Engineer: The target is the ribonuclease VapC from Alphaproteobacteria: MIAADTSAVLHFLHGFDGPSRPAVRQALRDERLVLPPLVLTELLSAPSPESDLDGLLAAAPLVPVIDGYWERAALNRRALAMRGLKARLADALIAQSCIDAGIPLISGDPDFRHFAAHCGLKLAQ

The starting design is a 78-residue minibinder: MLSREERRERFKKAYAKASPEEKEYLDRLYKRYGENALEIKYFALKRVIDANPEQSSDLFKVLREKLSIVESFMEKIK

A model of the two together, with the target as the first chain:
């Protein structure tokens, strides 16, 4: 299995050139793509919701939330903040879905490197 | 209507004749969704594709490829 963050999903849906588009497409083709639940929230809460979201969810299930997910995300975010590193709440929740499932994340957002360095996140690149 | 055992045997025969790429896809699909994988995927894809018949995006190209494989195998075990 492999996950994608919100921007990687949007790059694929909108056809933007870059490494996210082929990576997300291949993960879909291989029946490997899963979505962190926070990514669904971000896609649904956009001022102009994606018309393709139903199609995406037909191909890519959500990563389950397991016991202790919220607490582990909070502890990881705090650990990065104590190191003086940027750790947005949304990124911590997305990263934690991947960490808990033991799966890599497709993302172009450099802030995920902090979760990879210190929290056990695997990056697909 | 065929029994579950008869459908399993028909699936095994169809799977043996499938291309390596189709086998890999089916293996992942069954690992993800279990023994009802074909039905679960069929209804999810069919609903969305039928509601969007003119959509030609990269996403819908992938969805139609998946539906084609799923429909082919469901027909063989019907």
């Amino acid at each position: 299995m492999i996950a994608a963050d919100t921007s990687a999903v949007l790059h694929f849906l909108h056809g933007f050139d870059g490494p996210s588009r082929p990576a997300v497409r291949q993960a879909l083709r291989d029946e490997r793509l899963v979505l962190p639940p926070l990514v669904l929230t971000e896609l649904l809460s956009a001022p102009s919701p994606e018309s393709d979201l139903d199609g995406l969810l037909a191909a890519a299930p959500l990563v389950p939330v397991i016991d202790g997910y919220w607490e582990r995300a909070a502890l990881n975010r705090r650990a990065l903040a104590m190191r003086g590193l940027k750790a947005r709440l949304a990124d911590a929740l997305i990263a934690q879905s991947c960490i808990d499932a033991g799966i890599p994340l497709i993302s172009g957002d450099p802030d995920f490197r902090h979760f990879a360095a210190h929290c056990g996140l695997k990056l697909a690149q | 209507m065929l029994s579950r055992e008869e459908r399993r045997e028909r699936f095994k025969k169809a799977y043996a004749k499938a291309s390596p790429e189709e086998k890999e896809y089916l293996d992942r699909l069954y690992k993800r969704y279990g023994e009802n994988a074909l039905e679960i995927k069929y209804f999810a894809l069919k609903r969305v594709i039928d509601a969007n018949p003119e959509q030609s995006s990269d996403l819908f190209k992938v969805l139609r490829e998946k539906l084609s494989i799923v429909e082919s195998f469901m027909e063989k075990i019907k």

Where do they meet?

Analyst: The binder's second helix faces the target loop around Asp30 and Glu31. Its third and fourth helices, and the loop joining them, cover target Phe12, Leu13, Leu28, Arg29 and the stretch from Asp52 to Ala58. Every structure and binding effect here is computed, not measured.

Engineer: Binder Arg32, in helix 2, forms a salt bridge with target Glu31, hydrogen-bonds to that loop's backbone and touches Pro61. Does Arg32→Lys weaken binding?

Analyst: Yes, predicted binding is weaker, and no reliable binding position emerges. Lysine keeps the charge but probably cannot reproduce the hydrogen bonds of arginine's broad guanidinium group.

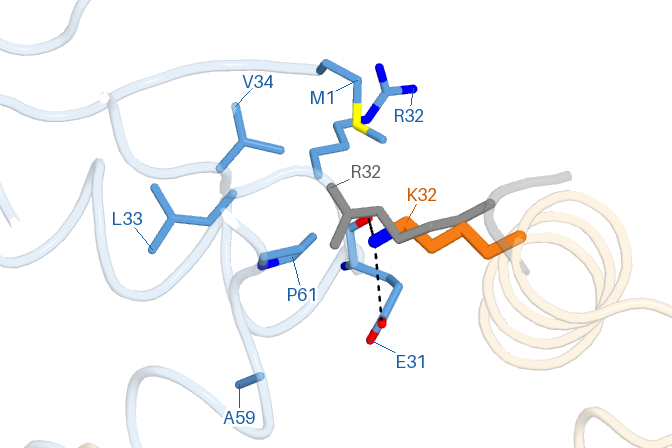
Arg32→Lys near target Glu31, Leu33 and Pro61, with the old side chain gray, the new one orange and target residues blue. Dashes in these pictures mark polar contacts in a single prediction; a bond that most other predictions lack is treated as absent in the text.

Engineer: Gln55, in the binder's loop, hydrogen-bonds to target Asp52. Tell me whether Gln55→Asn improves affinity.

Analyst: Yes, predicted affinity improves, and this design becomes the parent for further substitutions. The bond remains, and binder Val48 gains contact with target Ala58. The shorter amide may let the surfaces settle closer.

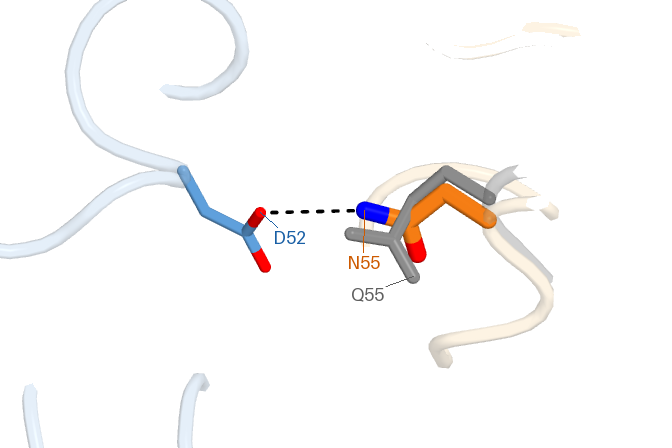
Gln55→Asn beside target Asp52.

Engineer: Binder Tyr25 and Arg32 both meet target Glu31, the first by packing and the second also by polar bonds. Would Tyr25→Asp/Arg32→Lys be a step backward?

Analyst: Yes, modelled binding worsens, and the binder's placement is uncertain. Aspartate may repel Glu31, but the lysine was already unfavorable alone, so aspartate's share is unknown.

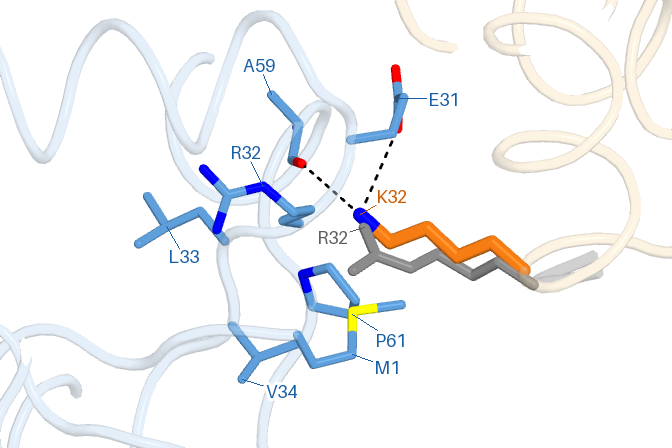
The Arg32→Lys part of the pair, near target Glu31 and Pro61.

Engineer: The parent still has Arg32 bonded to target Glu31 and Leu33. Is the Arg32→Trp variant predicted to bind more strongly?

Analyst: No, it appears comparable, so arginine stays. Tryptophan lies against target Met1, Val34, Pro61 and Pro64, while binder Ala44 touches target Ala58. Nonpolar packing plausibly offsets the lost polar bonds.

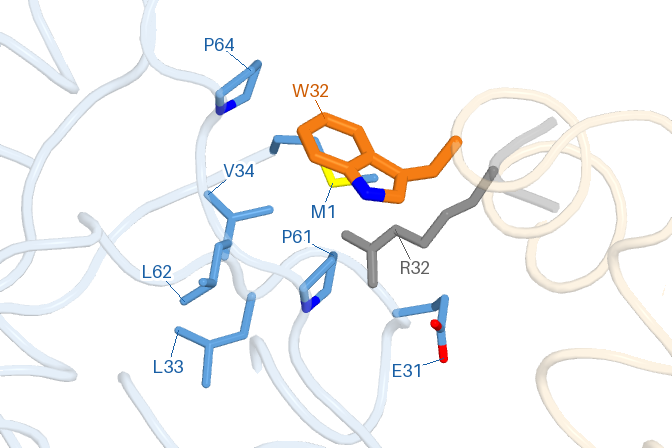
Arg32→Trp among target Met1, Val34, Pro61 and Pro64.

Engineer: Binder Asp58, in helix 4, touches target Phe12 and pairs with Arg21. Does changing it along with the arginine at Glu31, as Arg32→Met/Asp58→Gly, make a weaker binder?

Analyst: Yes, weaker in the prediction. Methionine touches target Met1, Glu31 and Pro61, and glycine only grazes Phe12. Binder Tyr25 gains a hydrogen bond to Glu31, but the lost salt bridges probably matter more. Neither substitution can be blamed individually.

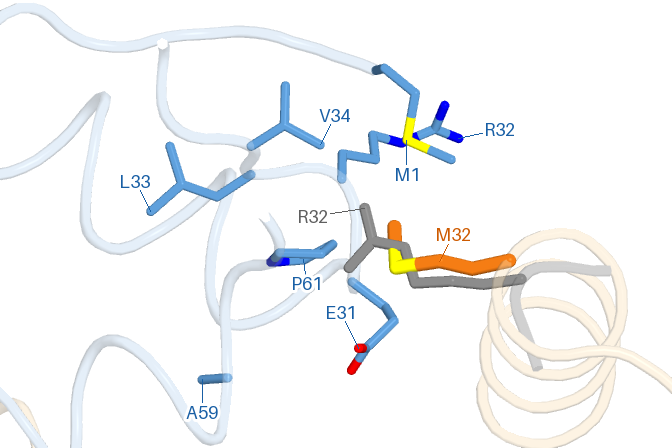
The Arg32→Met part of the pair, near target Met1, Glu31 and Pro61.

Engineer: Binder Leu59, in helix 4, nestles among target Phe12, Leu13, Asp52, Gly55 and Leu56. Does Leu59→Tyr improve affinity?

Analyst: No, predicted affinity drops sharply, with no dependable model of the complex. This largely nonpolar pocket likely cannot accommodate a bulky ring with a hydroxyl.

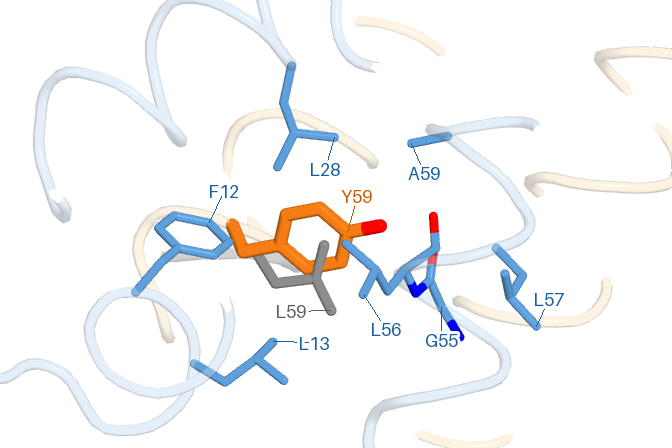
Leu59→Tyr overlaid on the parent's pose, near target Phe12, Leu13 and Leu56.

Engineer: Binder Asn55 hydrogen-bonds to target Asp52. Would Asn55→Asp set the design back?

Analyst: Yes, computed binding worsens greatly, and the binder finds no convincing position. Aspartate has nearly the same shape, so the likely cause is replacing a hydrogen-bond donor with a negative charge facing another.

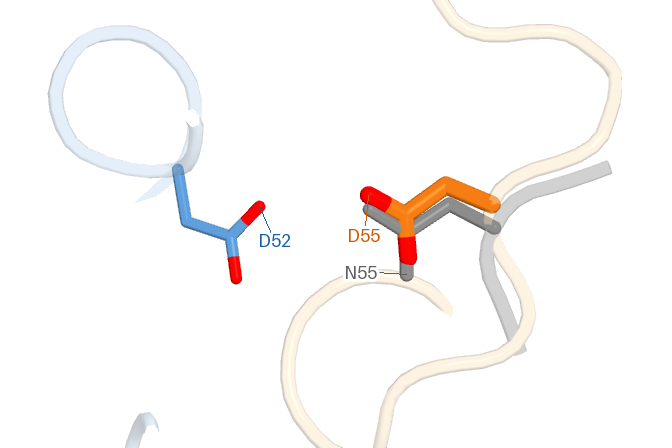
Asn55→Asp beside target Asp52.

Engineer: Binder Glu65, in helix 4, forms a salt bridge with target Arg29. Is Glu65→Tyr predicted to bind more strongly?

Analyst: No, it appears to bind more weakly. Tyrosine rests against Arg29, which now pairs with binder Glu21. That arrangement seemingly fails to replace the original charge pair.

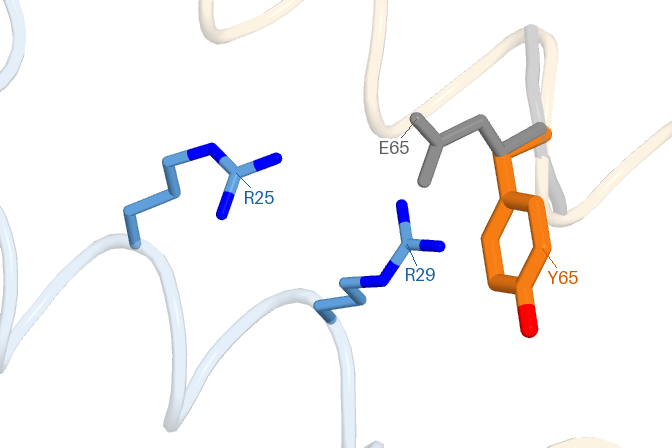
Glu65→Tyr near target Arg25 and Arg29.

Engineer: Leu63, on the same binder helix, lies against target Gly55. Does Leu63→Phe weaken binding?

Analyst: Yes, binding is predicted to weaken. The ring still touches Gly55, and binder Ser57 gains a hydrogen bond to target Asp52. However, binder Lys41 loses its bond to target Ala58, and binder Val48 leaves Asp54 and Gly55. The extra bulk may push helix 3 away.

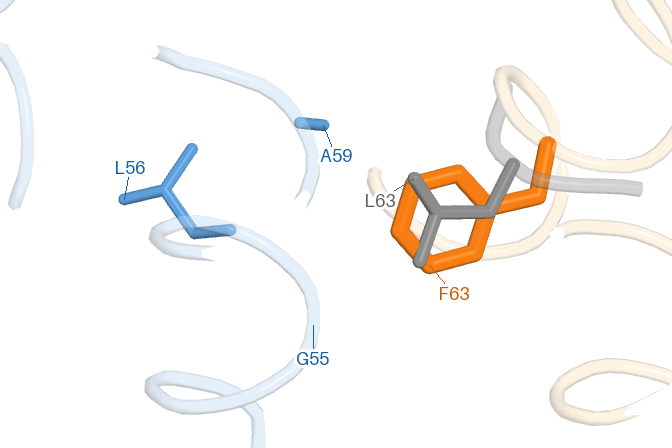
Leu63→Phe near target Gly55, Leu56 and Ala59.

Engineer: Binder Arg28, in helix 2, bonds to the backbone of target Asp30 and lies near the target's own Arg32. Binder Lys66, in helix 4, bonds to the backbone of target Leu28 and pairs with Glu31. Does Arg28→Asn/Lys66→Arg improve affinity?

Analyst: Yes, predicted affinity improves greatly, making this the parent. Asn28 keeps the Asp30 bond without placing a positive charge by target Arg32. Arg66 lies along target Arg29 and bonds to its backbone, despite their like charges. Binder Ser57 bonds to target Asp52, and binder Glu24 meets target Asp30. Relieved repulsion at position 28 may help, but the two effects are not separated.

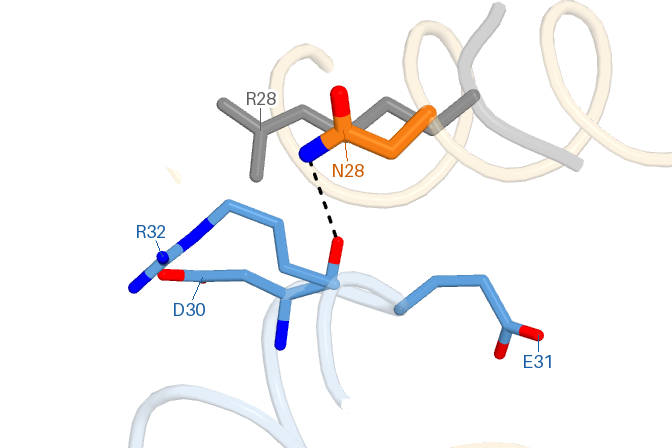
The Arg28→Asn part of the pair, near target Asp30, Glu31 and Arg32.

Engineer: Binder Leu29, in helix 2, rests against target Glu31. Would Leu29→Lys be a step backward?

Analyst: Yes, a large one in the prediction, leaving the docking uncertain. Lysine might seem to suit a glutamate, but binder Arg32 and Lys41 are already nearby. Another positive charge may crowd them while sacrificing leucine's packing.

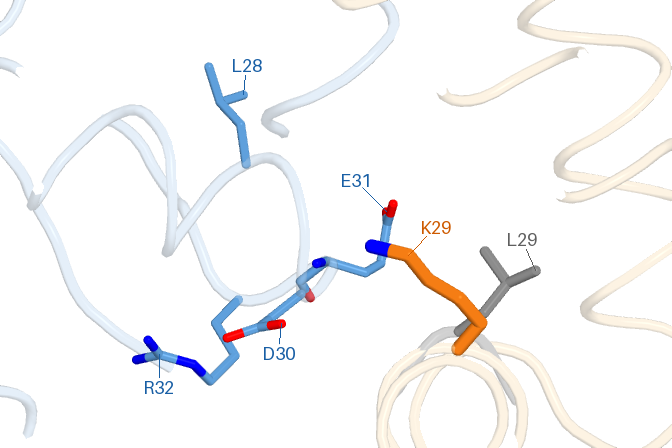
Leu29→Lys overlaid on the parent's pose, near target Asp30 and Glu31.

Engineer: Binder Tyr25 also leans on target Glu31. Is Tyr25→Phe predicted to bind more strongly?

Analyst: Yes, it appears stronger, and it becomes the parent. The ring keeps the same contact, so the contacts do not explain the gain. Perhaps the hydroxyl was costly to bury.

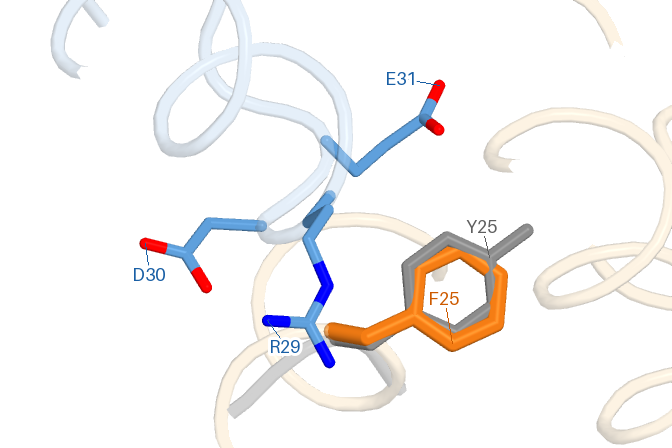
Tyr25→Phe near target Arg29, Asp30 and Glu31.

Engineer: Binder Leu59 still fills the pocket by target Phe12, Leu13 and Leu56. Does Leu59→Asn make a weaker binder?

Analyst: Yes, far weaker by prediction, without a trustworthy bound arrangement. Asparagine is near leucine in size but polar. Together with the tyrosine result, this suggests that the pocket needs both fit and nonpolar character.

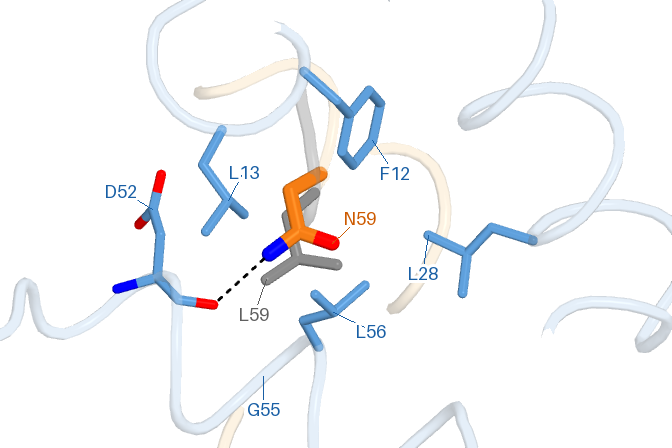
Leu59→Asn among target Phe12, Leu13 and Leu56.

Engineer: Binder Asn28 contacts target Asp30 and Glu31, while Val48, in binder helix 3, covers target Asp54, Gly55 and Ala58. Does Asn28→His/Val48→Asn raise affinity?

Analyst: No, computed affinity drops. Histidine keeps asparagine's contacts and also reaches target Arg32. Asn48 bonds to the Gly55 backbone but gives up Asp54 and Ala58, and binder Phe60 loses Gly55. Reduced packing may contribute, though either substitution could be responsible.

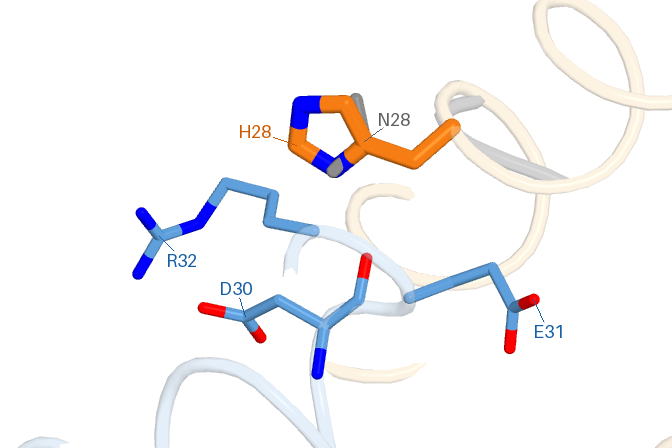
The Asn28→His part of the pair, near target Asp30, Glu31 and Arg32.

Engineer: Binder Arg66 lies along target Arg29 and bonds to its backbone. Would Arg66→Trp be a setback?

Analyst: Yes, modelled binding worsens greatly. Tryptophan keeps that bond and adds contacts with target Leu28, Glu31 and Ala59, but binder Lys41 stops packing against Glu31. The large ring may disturb the arrangement around that glutamate.

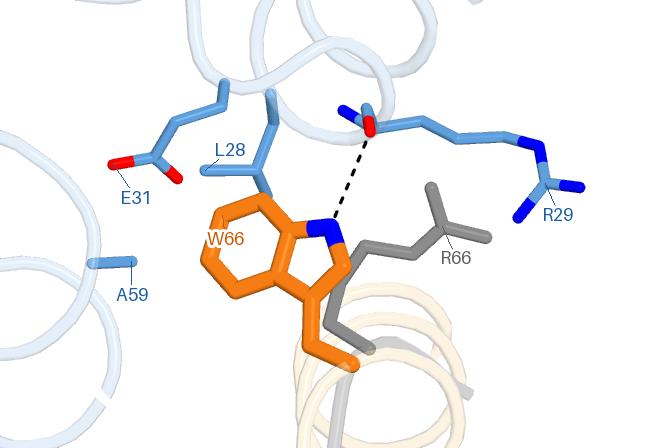
Arg66→Trp near target Leu28, Arg29, Glu31 and Ala59.

Engineer: Binder Arg32 still bonds to target Glu31 and Leu33 and touches Pro61. Is Arg32→Tyr predicted to bind more strongly?

Analyst: No, it appears weaker. Tyrosine touches only target Met1 and Pro61, and binder Lys41 again loses its packing against Glu31. It probably surrenders arginine's bonds without covering as much nonpolar surface as tryptophan does.

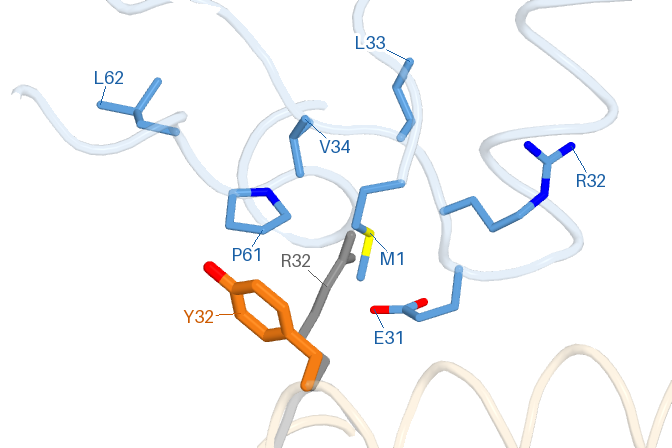
Arg32→Tyr near target Met1, Glu31 and Pro61.

Engineer: Binder Asn28 bonds to the backbone of target Asp30 and touches Glu31. Does Asn28→His alone weaken binding?

Analyst: Yes, predicted binding is weaker. Those contacts persist, but the ring reaches target Arg32, where it may fit poorly. Histidine could therefore explain the earlier paired result, leaving the effect of Val48→Asn unresolved.

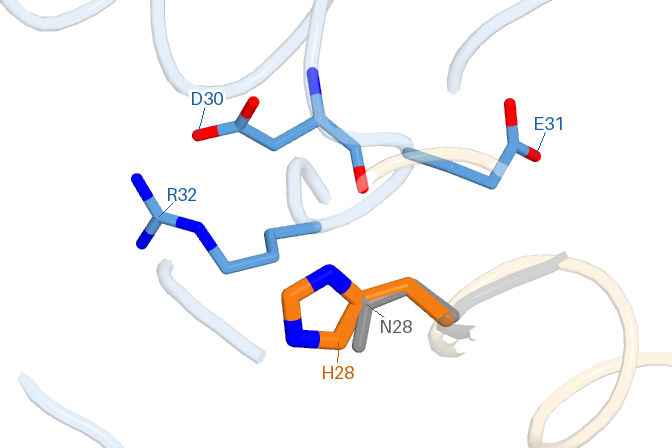
Asn28→His near target Asp30, Glu31 and Arg32.

Engineer: Binder Glu24, in helix 2, sits against target Asp30, a like charge. Does Glu24→His improve affinity?

Analyst: No, predicted affinity is about steady, so the parent stays. Histidine keeps the contact and removes the like-charge pairing, which suggests that this repulsion costs little.

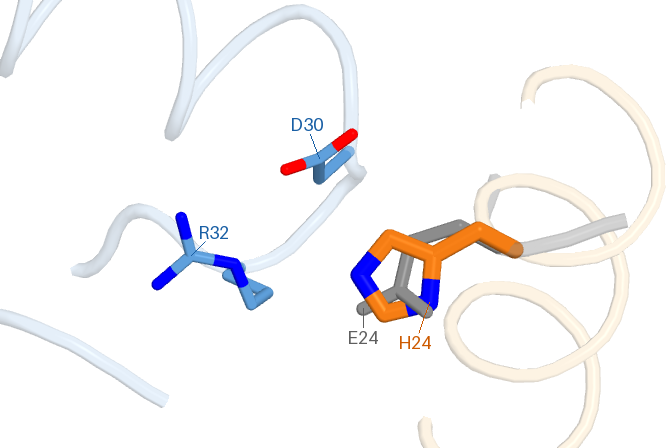
Glu24→His near target Asp30 and Arg32.

Engineer: Which design is best overall?

Analyst: The one carrying Tyr25→Phe/Arg28→Asn/Gln55→Asn/Lys66→Arg. It is predicted to bind far better than the start, with a confidently modelled interface. Its sequence is: MLSREERRERFKKAYAKASPEEKEFLDNLYKRYGENALEIKYFALKRVIDANPENSSDLFKVLRERLSIVESFMEKIK

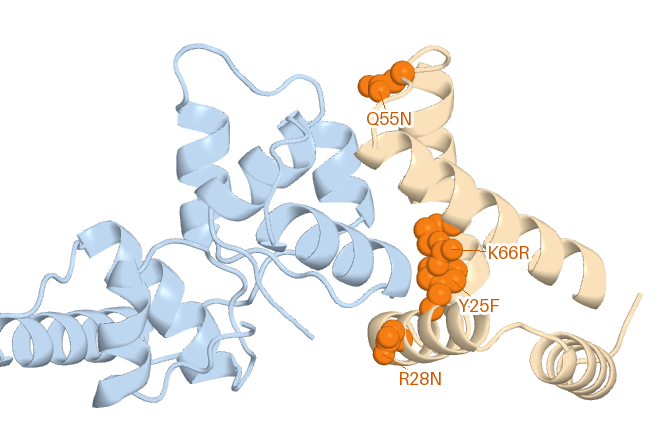
The final complex, with the target pale blue, the binder pale orange and side chains that differ from the start as orange spheres.

Engineer: What does this target want from a binder?

Analyst: The predictions favor leucine at binder position 59, in the pocket by target Phe12, Leu13 and Leu56, and leucine over phenylalanine at 63. Facing target Asp52, they favor a short, neutral hydrogen-bond donor, asparagine, at 55.

Around target Asp30 and Glu31, they favor nonpolar packing from binder Phe25 and Leu29, a compact amide at 28, and arginine at 32 for its salt bridge and backbone bonds. Only tryptophan matches it among the alternatives tried. At target Arg29, they favor binder Glu65 and Arg66, although Arg66's benefit is seen only together with Asn28.

They most strongly disfavor tyrosine or asparagine at 59, a negative charge at 55, lysine at 29 and tryptophan at 66. As the last two show, neither an opposite charge nor additional contacts guarantees better predicted binding.